Single mutations in a helical minibinder against a Chloroflexota cupin

A glutamate, the only acidic residue of the site, lay on a strand among leucine and isoleucine side chains in the target, a cupin domain-containing protein from a Chloroflexota bacterium. The site also took in an adjoining loop, a second strand and loop, and part of a helix. The binder was a helical miniprotein of 93 residues. All structures, and all verdicts on whether binding rose, fell or held steady, came from computation rather than measurement.

Target sequence, possibly one domain of the full protein: MPSVRLSDLEPLELIAGVSARIASSENIMLSHVEFDEGCQVPEHRHPNEQCGIVISGRIRFTIAGEEHVVEAGDFFMIPPNEIHSAVAIDGPAVALDIFVPPRSDYLERRNQAFGG

Starting binder sequence: SKRKKMEELRKELERIKNSKASPEEKAKQLAALMQKLFDVNPEIKKPNGPAFDKRNKALMEEAEALGGKEREKMYQKIQRRNEVILQGYLDMQ

This is the structural model for those sequences.
């Protein structure tokens, strides 16, 4: 399908207070992520290159030990295997994450949550 | 050590997933396991713990208001949700 309605995707709670609606092609994953206020994705790394845009709210990223407050409308870039964390500040937040290649662990978790 | 405690949590998650407990029992065991994970990880306990507790409580109250097959289906959903959330945190370690 050349387009996907967001409302047709089931939200997958990746961690407490952080949920994603995921659409993936063979080479690229789109992840529409919603953060409850104050909730964070703890420090981690993955081989997938990640970038994106904050759609609403404010997210404080820590990337390679440096803090970056990213406002709605602004981009973020996280190189492969770079240690990072993220937290919604001053309210809830929404972002589009883009992963290259697709996060196979996210696909596995979606199948686990909604398969069957 | 933190690494050993996290390994114990991973093993317990697999044990619960593979056990013969009912969906309701598994949902509750996974919630208890999530609390242990938060205890080991204070940096996420403070910001994410309340979000987990609030949502988990609301979902379990919804399930308790149902009967028969609808109640069982709701607990299966809660079980799967709690498994996915736990796996997500464990994968970040």
């Amino acid at each position: 399908m050349p387009s996907v309605r967001l409302s047709d995707l089931e939200p997958l709670e990746l961690i407490a207070g952080v949920s994603a609606r995921i659409a993936s092609s063979e080479n690229i994953m789109l992840s529409h992520v919603e953060f409850d206020e104050g909730c964070q994705v703890p420090e981690h790394r993955h081989p997938n290159e990640q970038c994106g845009i904050v759609i609403s709210g404010r997210i404080r990223f820590t990337i390679a030990g440096e803090e970056h407050v990213v406002e709605a409308g602004d981009f973020f870039m996280i190189p492969p295997n770079e240690i990072h964390s993220a937290v919604a500040i001053d309210g809830p937040a929404v972002a589009l994450d883009i992963f290259v290649p697709p996060r196979s662990d996210y696909l596995e978790r979606r199948n686990q949550a909604f398969g069957g | 050590s933190k690494r050993k405690k996290m390994e114990e949590l991973r093993k317990e998650l697999e044990r619960i997933k593979n056990s013969k407990a009912s969906p309701e029992e598994k949902a509750k065991q996974l919630a208890a396991l999530m609390q242990k994970l938060f205890d080991v990880n204070p940096e996420i306990k403070k910001p994410n713990g309340p979000a987990f507790d609030k949502r988990n409580k609301a979902l379990m109250e919804e399930a308790e208001a149902l009967g028969g097959k609808e109640r069982e289906k709701m607990y299966q959903k809660i079980q799967r949700r709690n498994e996915v959330i736990l796996q997500g945190y464990l994968d970040m370690q």

The binder met the target with its third and fourth helices. In helix 3, N48 hydrogen-bonded to the backbone of target A16 and Q40, while I44 and F52 rested against the neighbouring surface. In helix 4, R81 formed a salt bridge with the glutamate, target E13, and R80, E83 and V84 faced the target helix. Further along, binder I85, Y89 and M92 covered a largely nonpolar patch around target I15 and P42. Each mutant carried one mutation in the binder and was compared with the current lead, which at first was the starting design.

R55F came out far behind in the prediction. The arginine, in helix 3, had only grazed target E13, and with phenylalanine there the binder could not be placed reliably on the target. An aromatic ring offers a carboxylate no counter-charge, so the loss of a flexible, positive side chain near E13 was a plausible cause.

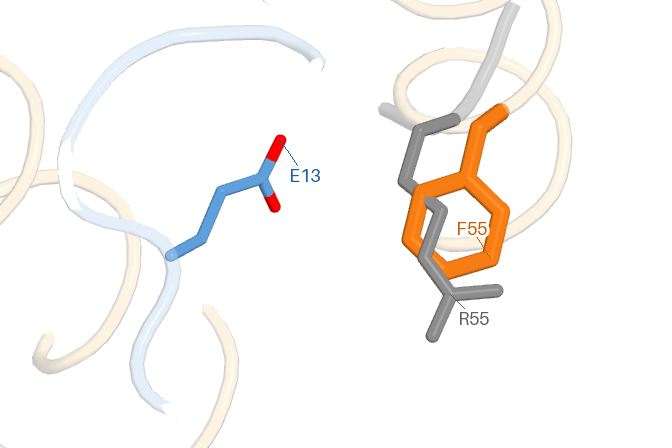
R55F near target E13, with the mutant laid onto the earlier design's pose and the old side chain in gray, the new one in orange and target residues in blue. Only one of the repeated predictions is pictured each time, with dashes for its possible hydrogen bonds; the discussion ignores those that don't recur across predictions.

I85Y was predicted to be very harmful. The isoleucine in helix 4 had lain against target E13 and I15, whereas the tyrosine mutant yielded no dependable model of the complex. The long, rigid ring may have been too large for the space between the binder helix and the target strand.

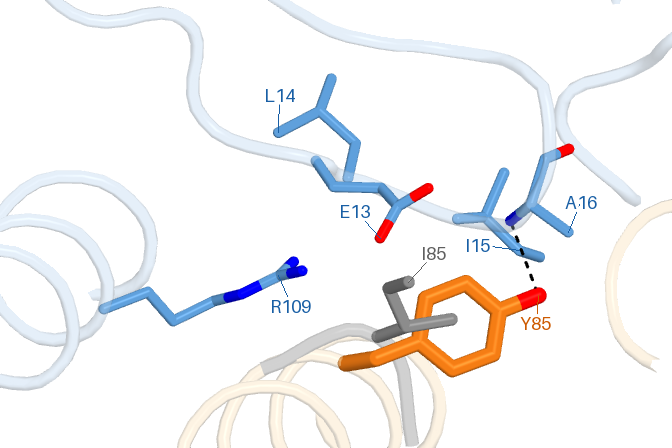
I85Y with target E13, L14, I15, A16 and R109.

With R80Q, the binder came out behind in the prediction. The arginine in helix 4 had leaned on target A113, but the shorter glutamine merely brushed Q112 and A113, and binder E83 lost its hydrogen bond to target Q112. The reach of arginine probably helped to cover this edge of the site.

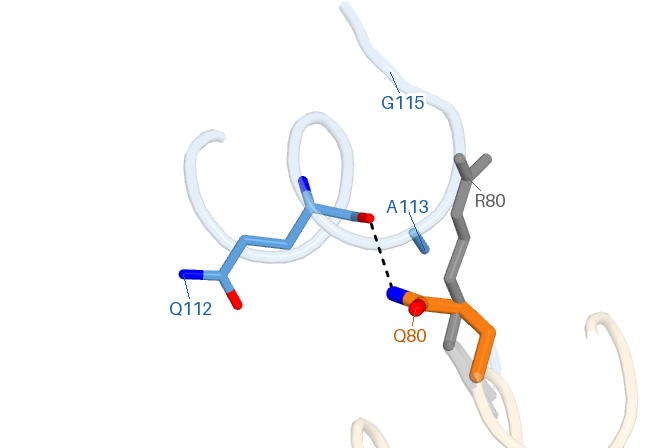
R80Q with target Q112, A113 and G115.

G88Y was predicted to be harmful. The glycine in helix 4 had sat just within reach of target L14, I15 and R109. Tyrosine made a fuller contact with R109, but binder I44 came away from target Q40 and P42, and the bond from binder E83 to target Q112 disappeared. Losses so far from the mutation suggested that the ring had shifted the binder as a whole.

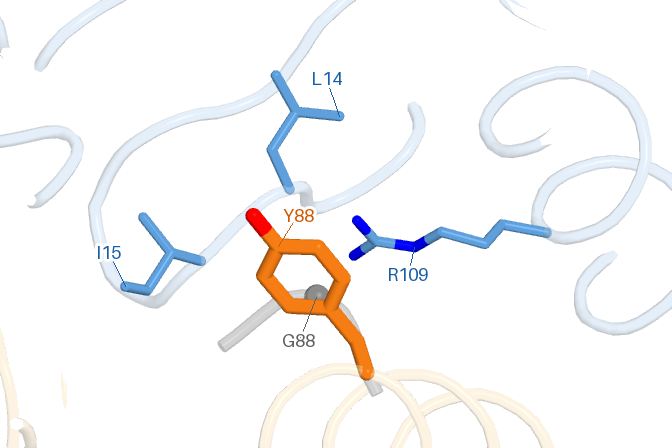
G88Y with target L14, I15 and R109.

The prediction put I85F far behind the current lead. The isoleucine's contacts with target E13 and I15 gave way to a complex with no well-defined arrangement. Because phenylalanine is tyrosine without the hydroxyl, the bulk or shape of the ring was a likelier problem than polarity in both mutants at this position.

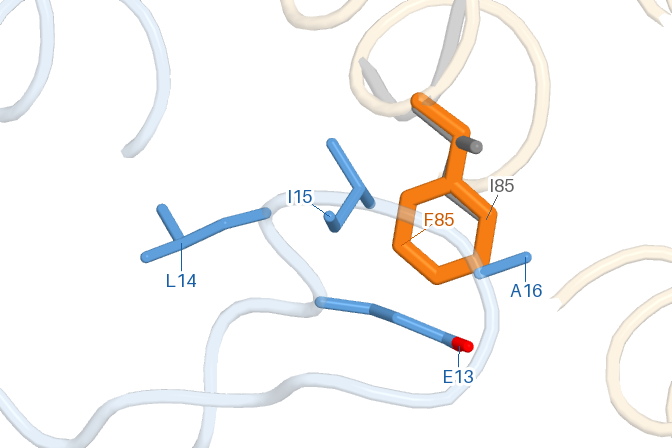
I85F, laid onto the earlier design's pose, with target E13, L14, I15 and A16.

V84Q was predicted to be harmless, though no improvement, and was not kept. The valine in helix 4 had nestled against R109, Q112 and A113 of the target helix. Glutamine instead touched target L12 and hydrogen-bonded to the backbone of E13, and both its side chain and its backbone bonded to target R109. Binder E83 lost its bond to target Q112. The new polar contacts seemed only to make up for what had been given up.

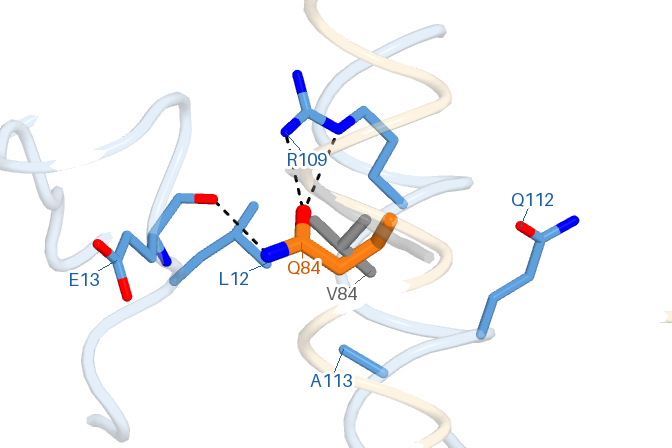
V84Q with target L12, E13, R109, Q112 and A113.

F52E came out ahead in the prediction and became the current lead. Glutamate at this helix 3 position lay against target A16, as phenylalanine had. Binder R81 settled more closely on target E13, while binder I44, E83 and M92 lost their respective contacts with target Q40, Q112 and V41. These changes did not clearly account for the gain. One possibility was that the acid helped to position binder R55, a helical turn away and close to target E13.

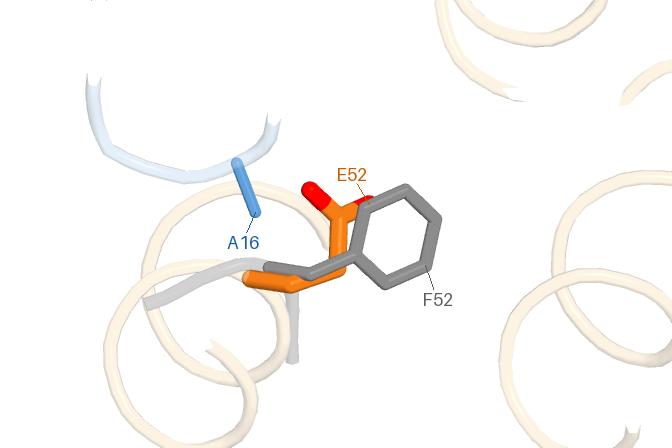
F52E with target A16.

P47S was predicted to be helpful and was carried forward with F52E. The proline in helix 3 had rested on target Q40, and serine preserved that contact while adding a hydrogen bond to the same residue. A small hydroxyl side chain is a natural partner for a glutamine, and the new bond was the simplest explanation, although removing proline may also have relaxed the binder backbone.

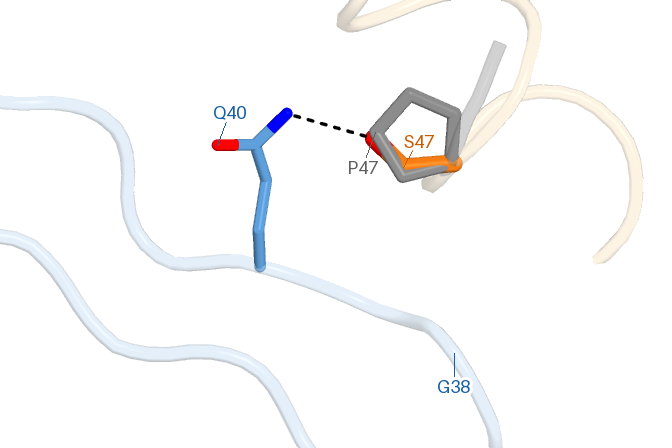
P47S with target G38 and Q40.

For N48L, the prediction fell far behind. The asparagine in helix 3 had touched target C39 and bridged two stretches of the target by hydrogen-bonding to the backbone of A16 and Q40. No trustworthy complex emerged with leucine. It is similar in size but cannot make those bonds, and would presumably have left the target's backbone groups covered without a partner.

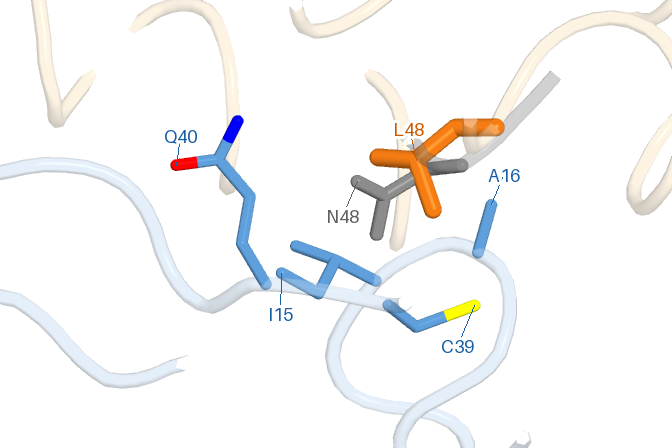
N48L, laid onto the earlier design's pose, with target I15, A16, C39 and Q40.

R81H was predicted to be strongly harmful. The arginine in helix 4 had both lain along target E13 and formed a salt bridge with it, whereas histidine contacted target A113 instead. Being shorter and mostly uncharged at neutral pH, histidine was probably unable to serve as a partner for the glutamate.

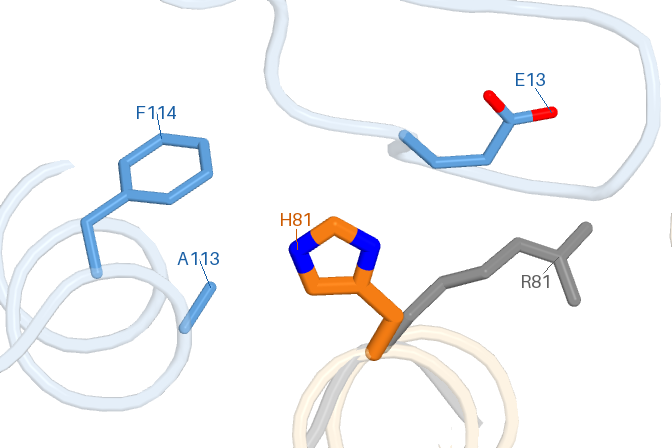
R81H with target E13, A113 and F114.

E52V came out far behind in the prediction. Valine still touched target A16, and binder M92 regained target V41, but the salt bridge that binder R55 by then made with target E13 was lost. Phenylalanine, glutamate and valine had all reached A16, so that contact did not distinguish them. The result fitted the idea that E52 supported R55, and valine's low preference for helices may have added to the cost.

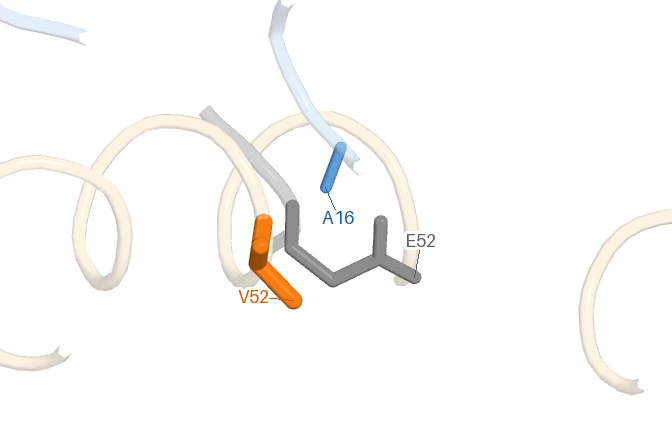
E52V with target A16.

N48D was also predicted to be very harmful. In place of the asparagine's bonds to the backbone of target A16 and Q40 and its contact with C39, there was no credible binding arrangement. Aspartate has nearly the same shape, but it lacks the amide's hydrogen-bond donor and carries a charge that is costly to bury. Size alone evidently did not satisfy this position.

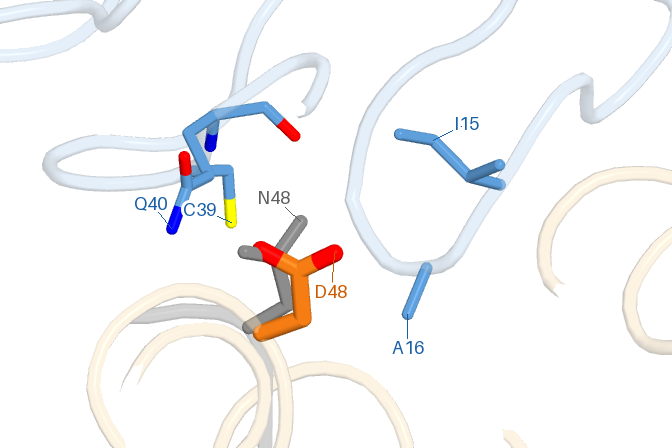
N48D, laid onto the earlier design's pose, with target I15, A16, C39 and Q40.

F38Y came out ahead in the prediction and joined F52E and P47S in the current lead. The binder's phenylalanine, in helix 2, had been at the very limit of contact with target A16, and tyrosine only skimmed I15 and A16. Binder A51 moved against target A16, while binder Y89 lost its hydrogen bond to that residue's backbone. The benefit may have come from a small adjustment around the target loop, but the contacts left it largely unexplained.

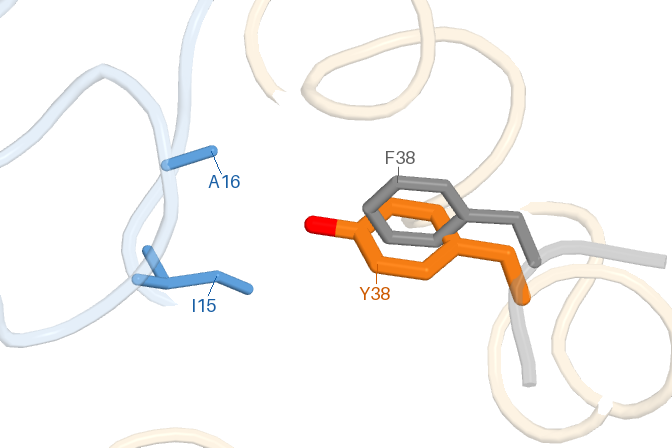
Binder F38Y with target I15 and A16.

The prediction placed N48Q far behind the current lead. Asparagine now touched target I15 as well as C39, and glutamine kept these contacts, retained the hydrogen bonds to the backbone of A16 and Q40, and pressed against those residues too. Nothing in the contacts themselves explained the drop. The extra methylene may have crowded the site or strained the bonds, which would mean that the length of the amide side chain mattered as well as its chemistry.

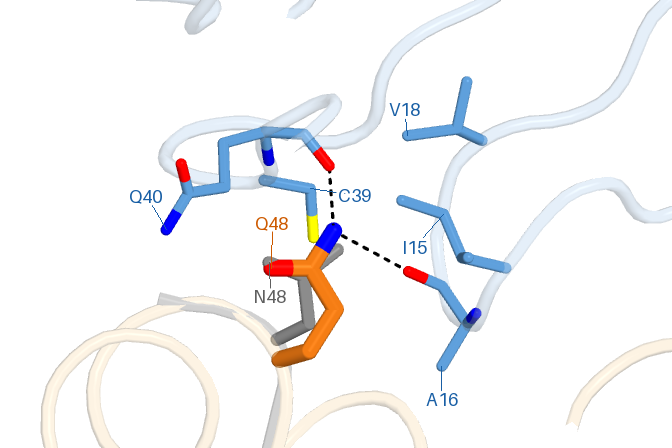
N48Q with target I15, A16, V18, C39 and Q40.

N48Y was predicted to be severely harmful. Where asparagine had fitted against target I15 and C39 and bonded to the backbone of A16 and Q40, tyrosine left the binder without a reliable placement. A large ring with no amide was at odds with both the tight fit and the hydrogen bonding inferred for this position.

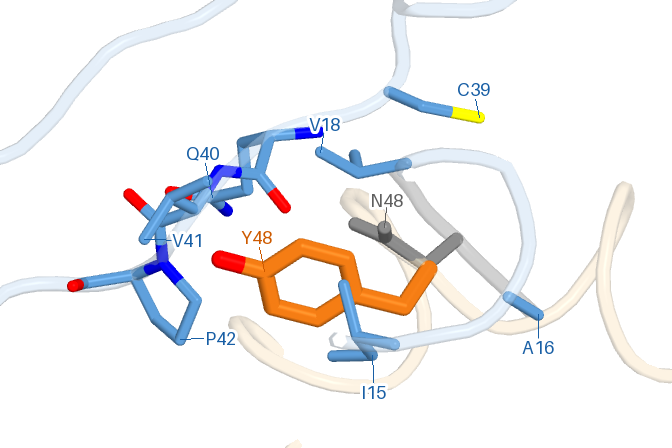
N48Y, laid onto the earlier design's pose, with target I15, A16, V18, C39, Q40, V41 and P42.

V84E came out behind in the prediction. Glutamate formed a salt bridge with target R109 and lay against it, but gave up the valine's contacts with Q112 and A113. Binder I44 regained target Q40, and binder R81 no longer lay closely along target E13. Since the similarly sized glutamine had been tolerated, the negative charge was the likely liability, perhaps because it disturbed the nearby pairing of R81 with E13.

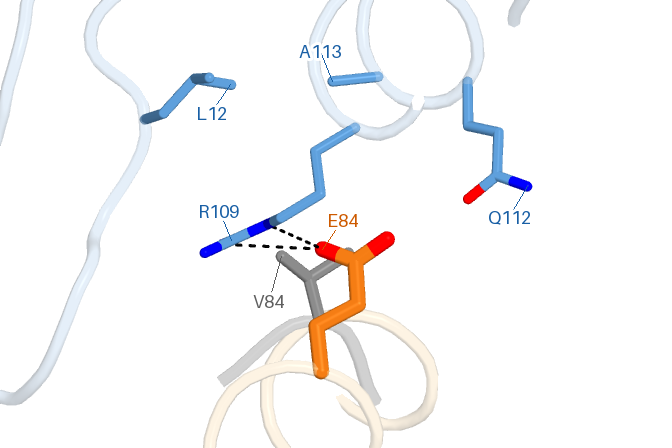
V84E with target L12, R109, Q112 and A113.

E43D drew level with the current lead in the prediction and was not retained. The glutamate in helix 3 had by this stage only a faint contact with target Q40. Aspartate hydrogen-bonded to Q40, and binder I44 touched it again. These additions brought no clear advantage, possibly because a bond at the rim of an interface competes with water.

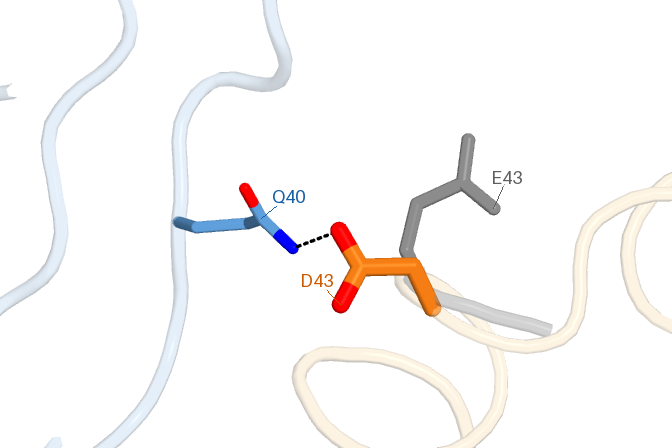
E43D with target Q40.

V84G was predicted to be harmless, and valine stayed in the current lead. Removing the side chain erased its contacts with target R109, Q112 and A113, and the glycine backbone hydrogen-bonded to R109 instead. With valine, glutamine and glycine all faring alike, nonpolar contact with the target helix appeared dispensable here, or at least replaceable by a hydrogen bond.

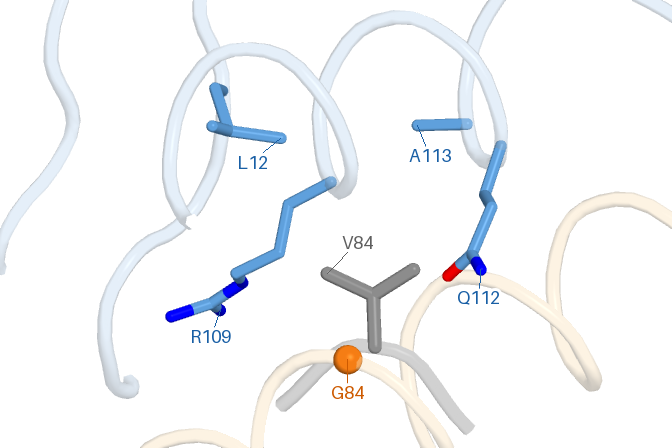
V84G with target L12, R109, Q112 and A113.

R81K came out about even in the prediction and was not adopted. Lysine kept the salt bridge with target E13, though without the arginine's close side-by-side contact. Binder I44 regained target Q40, and binder Y89 lost target P42. Set beside the histidine mutant, this suggested that the position needed a positive charge on a long side chain, which either lysine or arginine could supply.

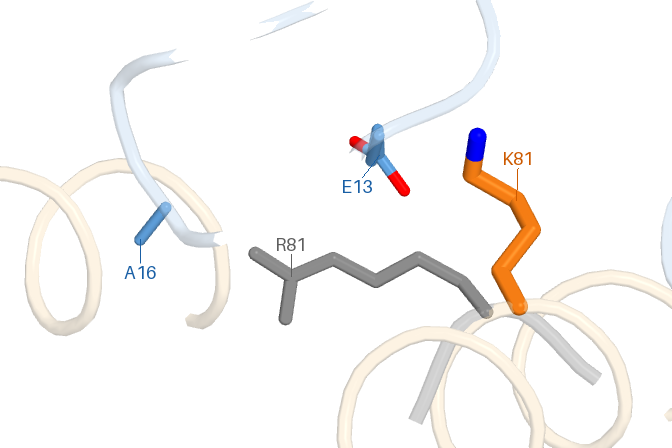
R81K with target E13 and A16.

The best design overall carried F38Y, P47S and F52E. It came out far ahead of the starting design in the prediction, and its interface was modelled with confidence.

Final binder sequence: SKRKKMEELRKELERIKNSKASPEEKAKQLAALMQKLYDVNPEIKKSNGPAEDKRNKALMEEAEALGGKEREKMYQKIQRRNEVILQGYLDMQ

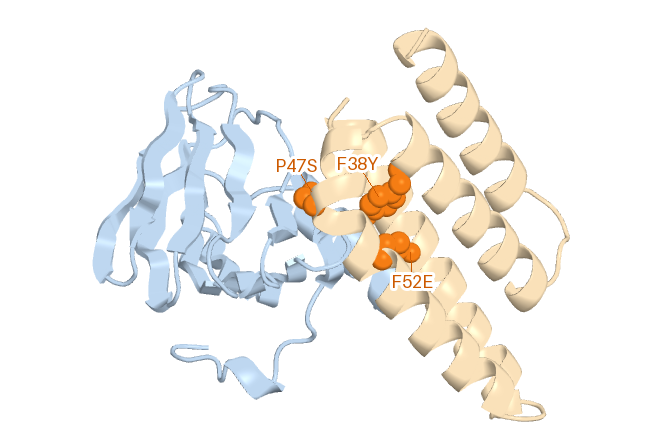
The whole final complex, with the target in pale blue, the binder in pale orange and the side chains that differ from the start as orange spheres.

Taken together, the predictions favored a binder that presented asparagine at position 48 to the backbone of target A16 and Q40, with leucine, aspartate, glutamine and tyrosine all far poorer there. They favored long, positive side chains toward target E13, namely arginine at binder position 55 and arginine or lysine at 81, with the compact isoleucine at 85 lying alongside. Around this core, they preferred serine at binder position 47 to bond with target Q40, glutamate at 52, tyrosine at 38 and arginine over glutamine at 80. Binder I44, Y89 and M92 covered target P42 in the final model, but were never mutated. Binder position 43 accepted either acidic residue, and 84 accepted each uncharged residue tried. The changes to avoid in the binder, according to the predictions, were aromatic rings at 55, 85 and 88, histidine at 81, valine at 52 and glutamate at 84.